Substitutions in a nanobody designed against a bacterial anti-sigma factor antagonist

The target is a bacterial anti-sigma factor antagonist with the sequence: MGAILNTTAFVSDKVQTNGDISVIKVKGYLDATTSEELDSKIDEMLKAKHFNIIVDLHEVEYVSSMGWGVFLSKIRDVRMNDGDLKLARMQPDVYEVYRVLEFELFLKSYDTLAEAIAGFSRNGHAIS

The starting nanobody, numbered sequentially and not by an antibody scheme, is: EVQLVESGGGLVQPGGSLRLSCAASGVSPTARIHGWFRQAPGKGREFVATHSSSEYIDRTNYADSVKGRFTISRDNAGNSVYLQMNSLRAEDTAVYYCLFAERPRGDRERYDVYWGQGTQVTVSS

Predicted structure:
């Protein structure tokens, strides 16, 4: 059986976007219980005015239907605050589900954290 | 303005059937209803069924808990999506939401995600 892990979050440094980018590292399984923790953590970040969010899935072995639900339900809240929620470093099995369910239409995913961070700098709006 | 109307919910006995409908208006031609999610009391939202948005791939997908019992479909114009729910169980009790998404105009890569108000499904003996 998989382990239930608490989510952890790191506040990343400023990058060439002229804004703070927050990284939430998740470990293990995103099942019904751990997805509730992630949901709450994202809400805390929004209350703290952190609207540029990367969820680092490098150590996530499985994402349940509820785990995907968190990402999809939060993107609207994040976007209403002129931000975005990006996924990074999905393991192959998780990435395959993401592609099969066509969630790439709604959630951007990147192979590396650096690429995800760069995704906030598009079109030169943040760099003069 | 996008308007989403879910209907067809209600009270049903275990083993029964319901058909949910979701209609969208005020949407762009590039937008579509992606599928159905549900939220049981005290829980987060869970995906239930999705329909492919690609014109080159006609694919439906289901959460494991509903495979073989639920069928998603849509009309030819894509303005309405349906969820046929058969062999209903107590654990299917939830508010059911349709999910609608569209690409923002311009060069933005953000997706706009919209939810309807939900329709209550209660499975009780």
């Amino acid at each position: 059986m998989g382990a239930i892990l608490n989510t952890t979050a790191f506040v990343s440094d400023k990058v060439q976007t002229n804004g703070d980018i927050s990284v939430i590292k998740v470990k293990g399984y995103l099942d019904a219980t751990t997805s509730e923790e992630l949901d709450s953590k994202i809400d805390e970040m929004l209350k703290a005015k952190h609207f540029n969010i990367i969820v680092d899935l490098h150590e996530v072995e499985y994402v349940s239907s509820m785990g995907w639900g968190v990402f999809l339900s939060k993107i609207r809240d994040v976007r209403m605050n002129d931000g975005d929620l990006k996924l990074a470093r999905m393991q192959p099995d998780v990435y395959e589900v993401y592609r099969v369910l066509e969630f790439e239409l709604f959630l951007k995913s990147y192979d590396t954290l650096a690429e995800a961070i760069a995704g906030f700098s598009r079109n030169g709006h943040a760099i003069s | 303005e996008v308007q989403l109307v879910e209907s067809g919910g209600g009270l049903v006995q275990p083993g029964g059937s319901l058909r949910l409908s979701c209609a969208a208006s005020g949407v762009s031609p590039t937008a579509r209803i992606h599928g159905w999610f549900r939220q049981a009391p005290g829980k987060g939202r869970e995906f239930v069924a999705t329909h492919s948005s690609s014109e080159y791939i006609d694919r439906t997908n289901y959460a494991d808990s509903v495979k073989g019992r639920f069928t998603i479909s849509r009309d030819n114009a894509g303005n309405s999506v349906y969820l046929q729910m058969n062999s209903l169980r107590a654990e299917d009790t939830a508010v059911y939401y349709c999910l609608f998404a569209e690409r923002p105009r311009g060069d933005r890569e953000r997706y706009d995600v919209y939810w309807g108000q939900g329709t209550q499904v209660t499975v009780s003996s």

All structures and binding outcomes described here are computational predictions, and none has been measured.

Round 1 changes His34 to Gly in CDR1, and with this substitution installed the nanobody is predicted to be an inferior binder. His34 hydrogen bonds to the backbone of target Leu101 and rests against Glu102, Phe103 and Phe106. The variant yields no reliable complex, plausibly because glycine supplies neither the polar group nor the ring.

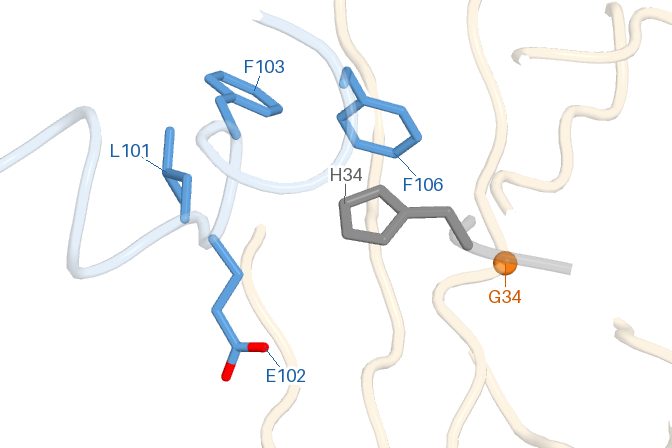
His34 to Gly near target Leu101, Glu102, Phe103 and Phe106, with the old side chain in gray, the new residue in orange and the target in blue. These views use one predicted model apiece and draw its polar contacts as dashes; the discussion ignores those that don't recur across predictions.

In round 2, the Glu109 to Arg form, altered in CDR3, performs worse than the parent sequence in the prediction. Glu109 lies against target Lys108, and the variant cannot be placed with confidence. Bringing a positive charge toward that lysine may be the cause.

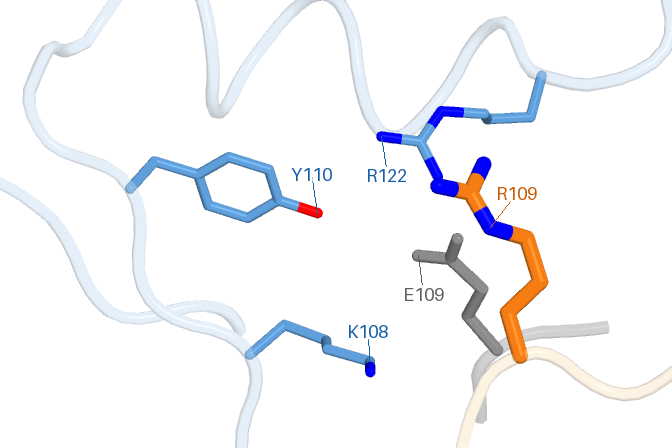
Glu109 to Arg, overlaid on the earlier pose, near target Lys108, Tyr110 and Arg122.

Given Ser52 to Tyr in CDR2 in round 3, binding is expected to diminish. The small serine hydrogen bonds to target Glu102, and a tyrosine ring probably cannot present its hydroxyl in the same place. No dependable binding arrangement emerges for the variant.

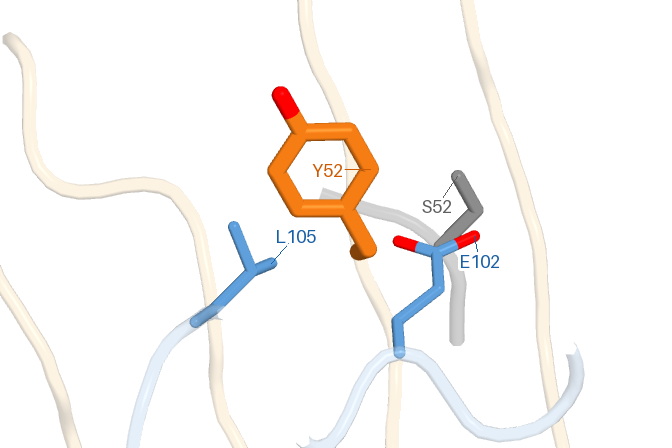
Ser52 to Tyr beside target Glu102 and Leu105.

Round 4 takes Arg110 to Leu in CDR3, and predicted affinity rises relative to the parent sequence. The arginine sits against target Arg79, pairing like charges, whereas leucine contacts target Phe106 and Lys108. Binder Arg32 also gains a salt bridge to target Glu102, and binder Tyr111 forms a backbone-to-backbone hydrogen bond with target Leu105. Exchanging repulsion for nonpolar contact likely lets the loop settle more favorably. This variant becomes the parent sequence.

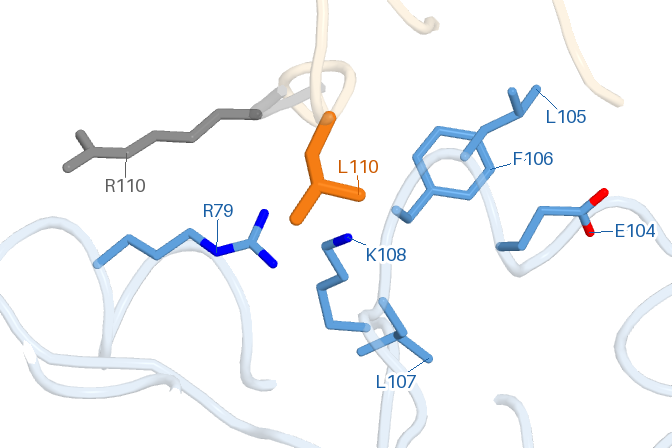
Arg110 to Leu, with the old binder overlaid on the new pose, near target Arg79, Leu105, Phe106 and Lys108.

With Ser54 to Lys installed in CDR2 in round 5, the nanobody is modelled as a roughly equivalent binder. Serine only grazes target Glu102. Lysine lies along it and forms a salt bridge with target Glu104, but also approaches the positive target Arg99. Attraction and repulsion may cancel, and the substitution is not kept.

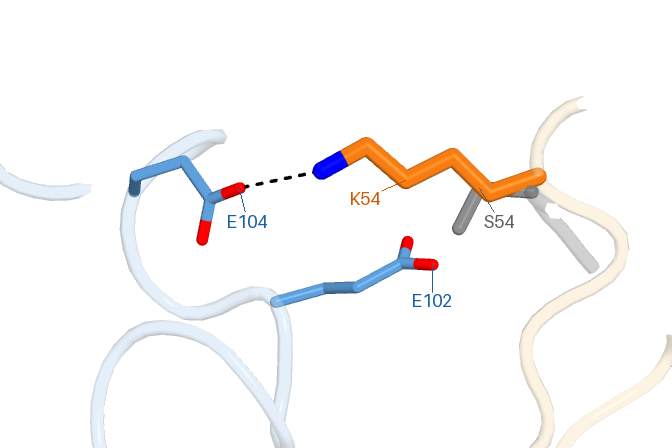
Ser54 to Lys beside target Glu102 and Glu104.

Round 6 tests the Arg32 to Trp form in CDR1, which is predicted to perform far worse than the parent sequence. Tryptophan cannot maintain the arginine's salt bridge to target Glu102, and no credible complex is obtained. Both the lost charge and the bulky, rigid ring could contribute.

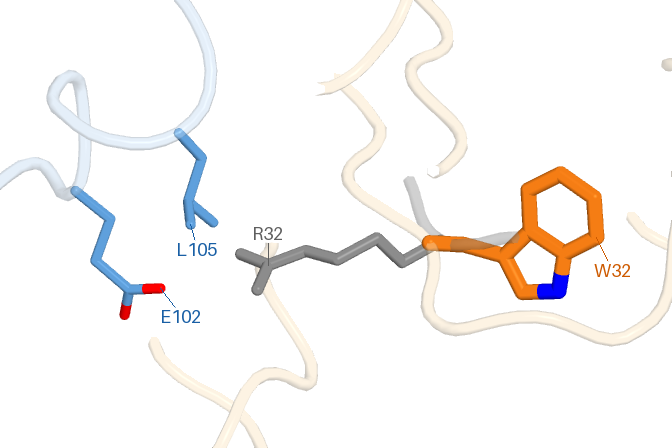
Arg32 to Trp near target Glu102 and Leu105.

Given Val113 to Pro in CDR3 in round 7, the model expects improved binding. In the parent sequence valine contacts target Phe106, while proline reaches Ile75 and Arg76 as well. Elsewhere, binder Arg32 meets target Leu105, binder Arg59 forms a salt bridge with target Glu102, and binder Asn61 hydrogen bonds to the backbone of target Val100. The compact ring appears to suit this largely nonpolar patch and may also steady the loop. Pro113 is carried forward alongside Leu110.

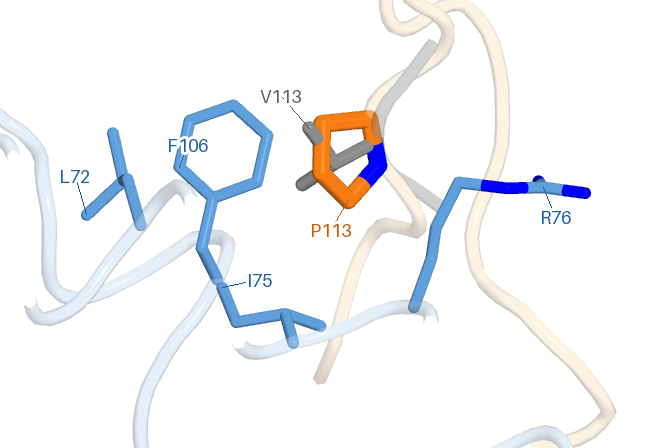
Val113 to Pro among target Leu72, Ile75, Arg76 and Phe106.

Round 8 considers Ile33 to Val in CDR1, and computed affinity is lowered. Both side chains touch target Phe106, though valine offers less nonpolar surface. Binder Arg108 also comes near the like charge of target Arg79. The contacts do not clearly explain the decline, and Ile33 stays.

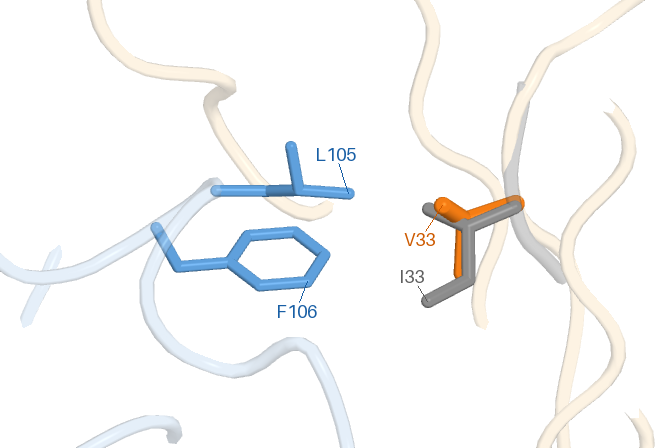
Ile33 to Val beside target Leu105 and Phe106.

With Ala101 to Gly installed in CDR3 in round 9, the nanobody is predicted to be a superior binder. Alanine rests on target Phe106, which glycine scarcely reaches. Binder Arg32 loses its contact with target Leu105, and binder Asp112 loses a salt bridge to target Arg79. These losses do not account for a gain, although extra room or backbone freedom might help the loop seat. The parent sequence now carries Gly101, Leu110 and Pro113.

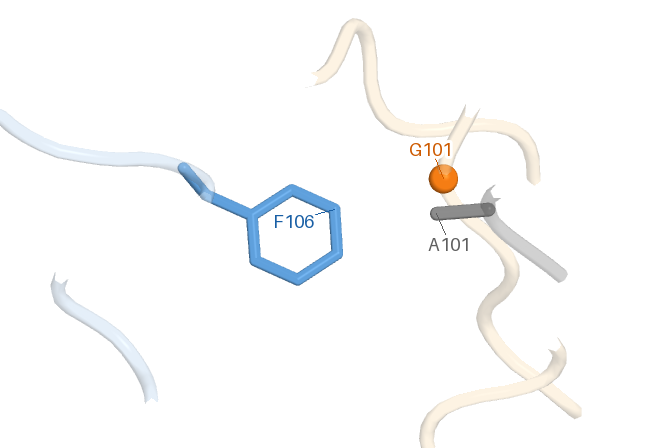
Ala101 to Gly beside target Phe106.

In round 10, the Arg108 to Pro form, changed in CDR3, is predicted to perform on a par with the parent sequence. Arginine lies against the like-charged target Arg79, while proline makes no lasting contact. Binder Arg32 regains its salt bridge to target Glu102 and, with Ile33, meets target Leu105. However, binder His34 and Leu110 lose target Phe106, and binder Phe37 loses target Phe103. The changes seem to balance, and Arg108 remains.

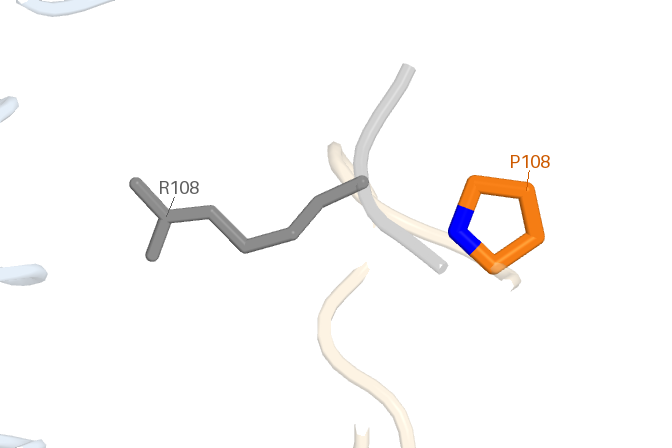
Arg108 to Pro, with the old binder overlaid on the new pose and no target residue near enough to draw.

Given Glu109 to Asn in round 11, expected binding is essentially unaltered. In this parent sequence neither residue holds a steady contact with the target, and the return of the salt bridge from binder Asp112 to target Arg79 brings no evident benefit. A negative charge at position 109 thus seems dispensable here, though arginine was unfavorable in the starting design. The substitution is not adopted.

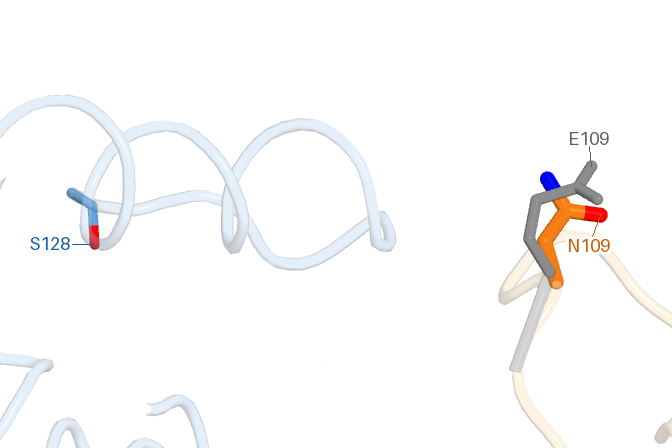
Glu109 to Asn near target Ser128.

Round 12 considers Asp58 to Glu in CDR2, and predicted affinity is neither raised nor lowered appreciably. Neither side chain consistently engages the target, so lengthening it while keeping its charge presumably matters little. The parent sequence stands.

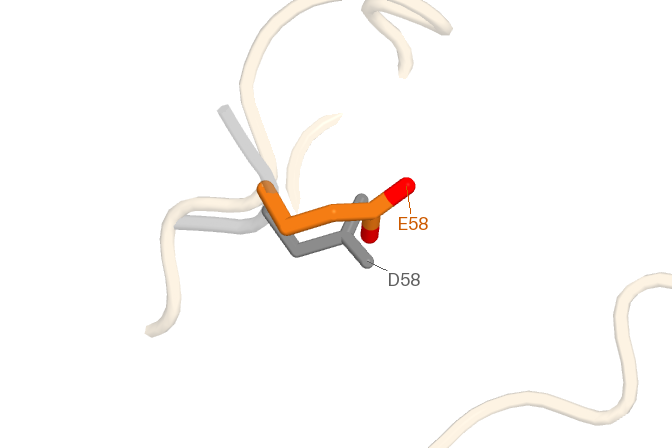
Asp58 to Glu, with no target residue near enough to draw.

With Arg108 to Tyr installed in round 13, the nanobody is computed to be about as good a binder as the parent sequence. The like-charge contact with target Arg79 disappears and binder Asp112 pairs with that arginine, but the tyrosine finds no stable partner. As with proline, removing the apparent repulsion is not enough, and the substitution is set aside.

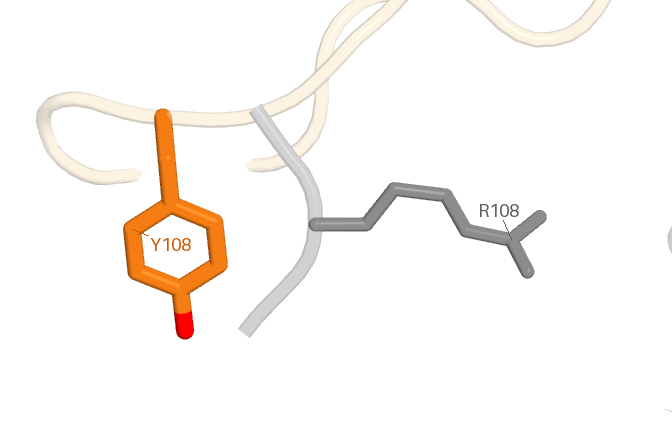
Arg108 to Tyr, with the old binder overlaid on the new pose and no target residue near enough to draw.

In round 14, the Pro113 to Phe form is predicted to perform far worse than the parent sequence. Both residues contact target Ile75 and Phe106, but binder His34 and Leu99 now lose Phe106, and the backbone of binder Tyr111 loses its hydrogen bond to target Arg79. New contacts from binder Ile33 to target Phe106 and binder Asn61 to target Val100 do not compensate. At a site that accepts valine and prefers proline, the large ring probably displaces the loop.

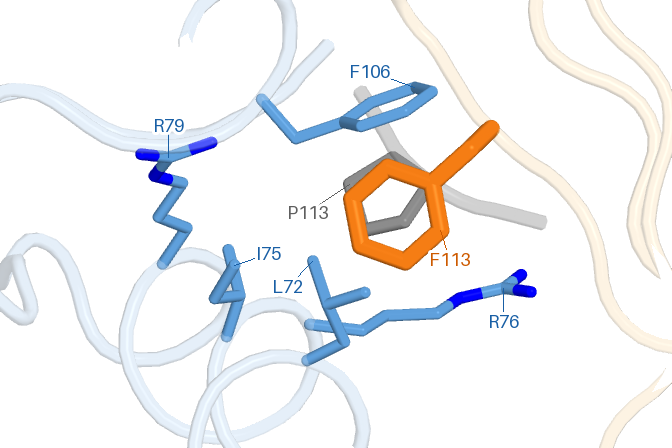
Pro113 to Phe among target Leu72, Ile75, Arg76, Arg79 and Phe106.

Given Ser52 to Tyr in round 15, now on the current parent sequence, the model expects diminished binding. Tyrosine lies against target Glu102 and Leu105 but gives up the serine's hydrogen bond to Glu102. Binder Ile33 gains contact with target Leu105 and Phe106, and binder Asp112 pairs with target Arg79, while binder His34 and Phe37 lose target Phe106 and Phe103, respectively. The decline in both backgrounds suggests that a small hydrogen bond donor suits this position better than added bulk.

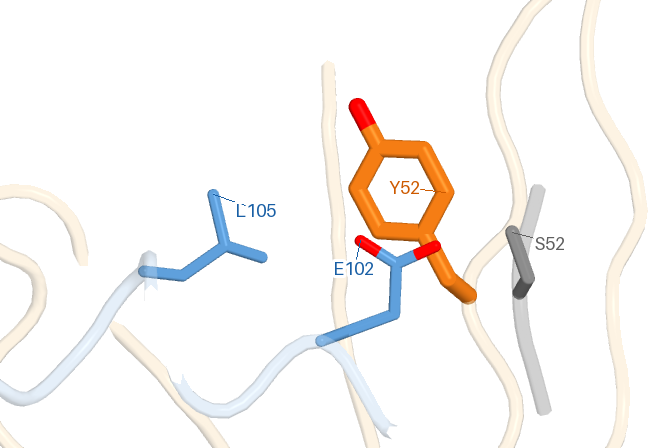
Ser52 to Tyr next to target Glu102 and Leu105.

Round 16 takes Arg108 to Phe, and modelled affinity stays about level. Phenylalanine gives up the contact with target Arg79 and makes no persistent one of its own. Binder Arg32 pairs with target Glu102 and joins Ile33 on target Leu105, while binder His34 and Leu99 lose target Phe106 and binder Phe37 loses target Phe103. With proline, tyrosine and phenylalanine all neutral, position 108 appears peripheral, and arginine is retained.

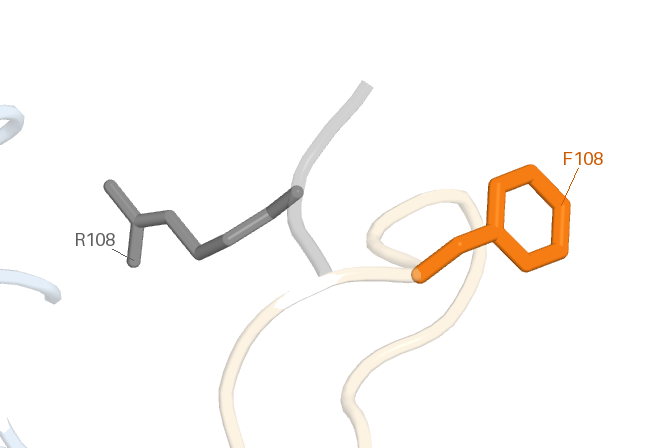
Arg108 to Phe, with the old binder overlaid on the new pose and no target residue near enough to draw.

With Tyr114 to Trp installed in CDR3 in round 17, the nanobody is predicted to be a comparable binder. Tyrosine only brushes target Arg76, whereas the larger ring rests against it. Binder Arg32 pairs with target Glu102 and binder Ile33 meets target Leu105 and Phe106, but binder His34 and Phe37 again lose their contacts with Phe106 and Phe103. Contact seems to be redistributed without net benefit, and Tyr114 stays.

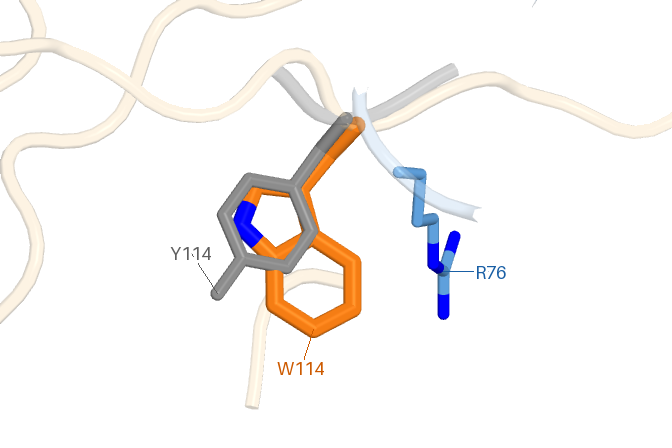
Tyr114 to Trp beside target Arg76.

In round 18, the Asp112 to Pro form, altered in CDR3, performs worse than the parent sequence in the prediction. Aspartate makes only glancing contact with target Arg79 and Phe106. Proline meets target Arg76 and binder Leu110 gains target Leu105, but the backbone hydrogen bond from binder Tyr111 to target Arg79 is lost, as it is with Phe113. Proline may constrain the neighboring backbone unfavorably, and it also removes a negative charge near the target's arginines.

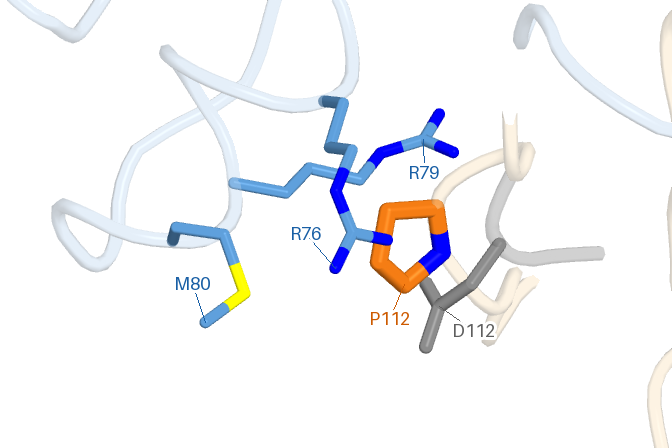
Asp112 to Pro near target Arg76, Arg79 and Met80.

The best design overall combines Ala101 to Gly, Arg110 to Leu and Val113 to Pro. It has a confidently modelled interface and is predicted to bind far better than the starting nanobody. Its sequence is: EVQLVESGGGLVQPGGSLRLSCAASGVSPTARIHGWFRQAPGKGREFVATHSSSEYIDRTNYADSVKGRFTISRDNAGNSVYLQMNSLRAEDTAVYYCLFGERPRGDRELYDPYWGQGTQVTVSS

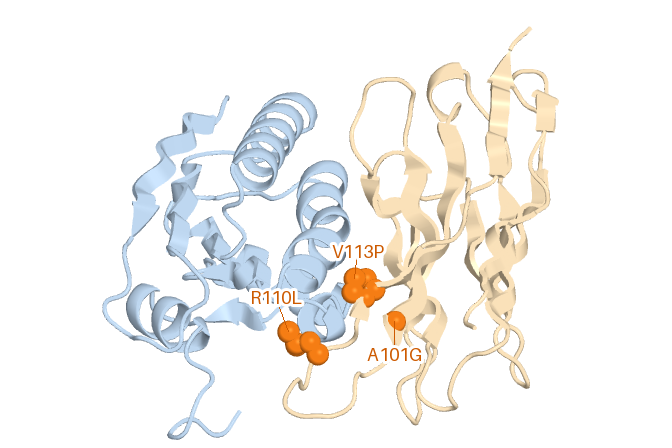
The whole final complex, with the target in pale blue, the binder in pale orange and the substituted positions as orange spheres.

The predictions favor a binder that surrounds target Phe106 with closely fitted side chains, here His34, Leu99, Leu110, Tyr111 and Pro113. Leucine is preferred to arginine at position 110, proline to valine or phenylalanine at 113, glycine to alanine at 101 and isoleucine to valine at 33. Framework residues, none of them varied, extend the interface: binder Phe37, Phe47 and Trp115 together cover target Leu72, Leu101 and Phe103, binder Glu46 and the Phe47 backbone hydrogen bond to target Ser65, and binder Lys43 pairs with target Glu36.

The polar features favored are binder His34 bonding to the backbone of target Leu101, a small donor such as binder Ser52 facing target Glu102, and the binder Tyr111 backbone bonding to target Arg79 and Leu105. Binder Arg32 also appears worth keeping, although its salt bridge to Glu102 comes and goes. The models disfavor large aromatic rings at binder positions 32, 52 and 113, glycine at 34, proline at 112, and arginine at 109 or 110, near the target's Lys108 and Arg79. The substitutions tried at positions 54, 58, 108 and 114 leave predicted binding about the same, even where they add a salt bridge or remove a like-charge contact.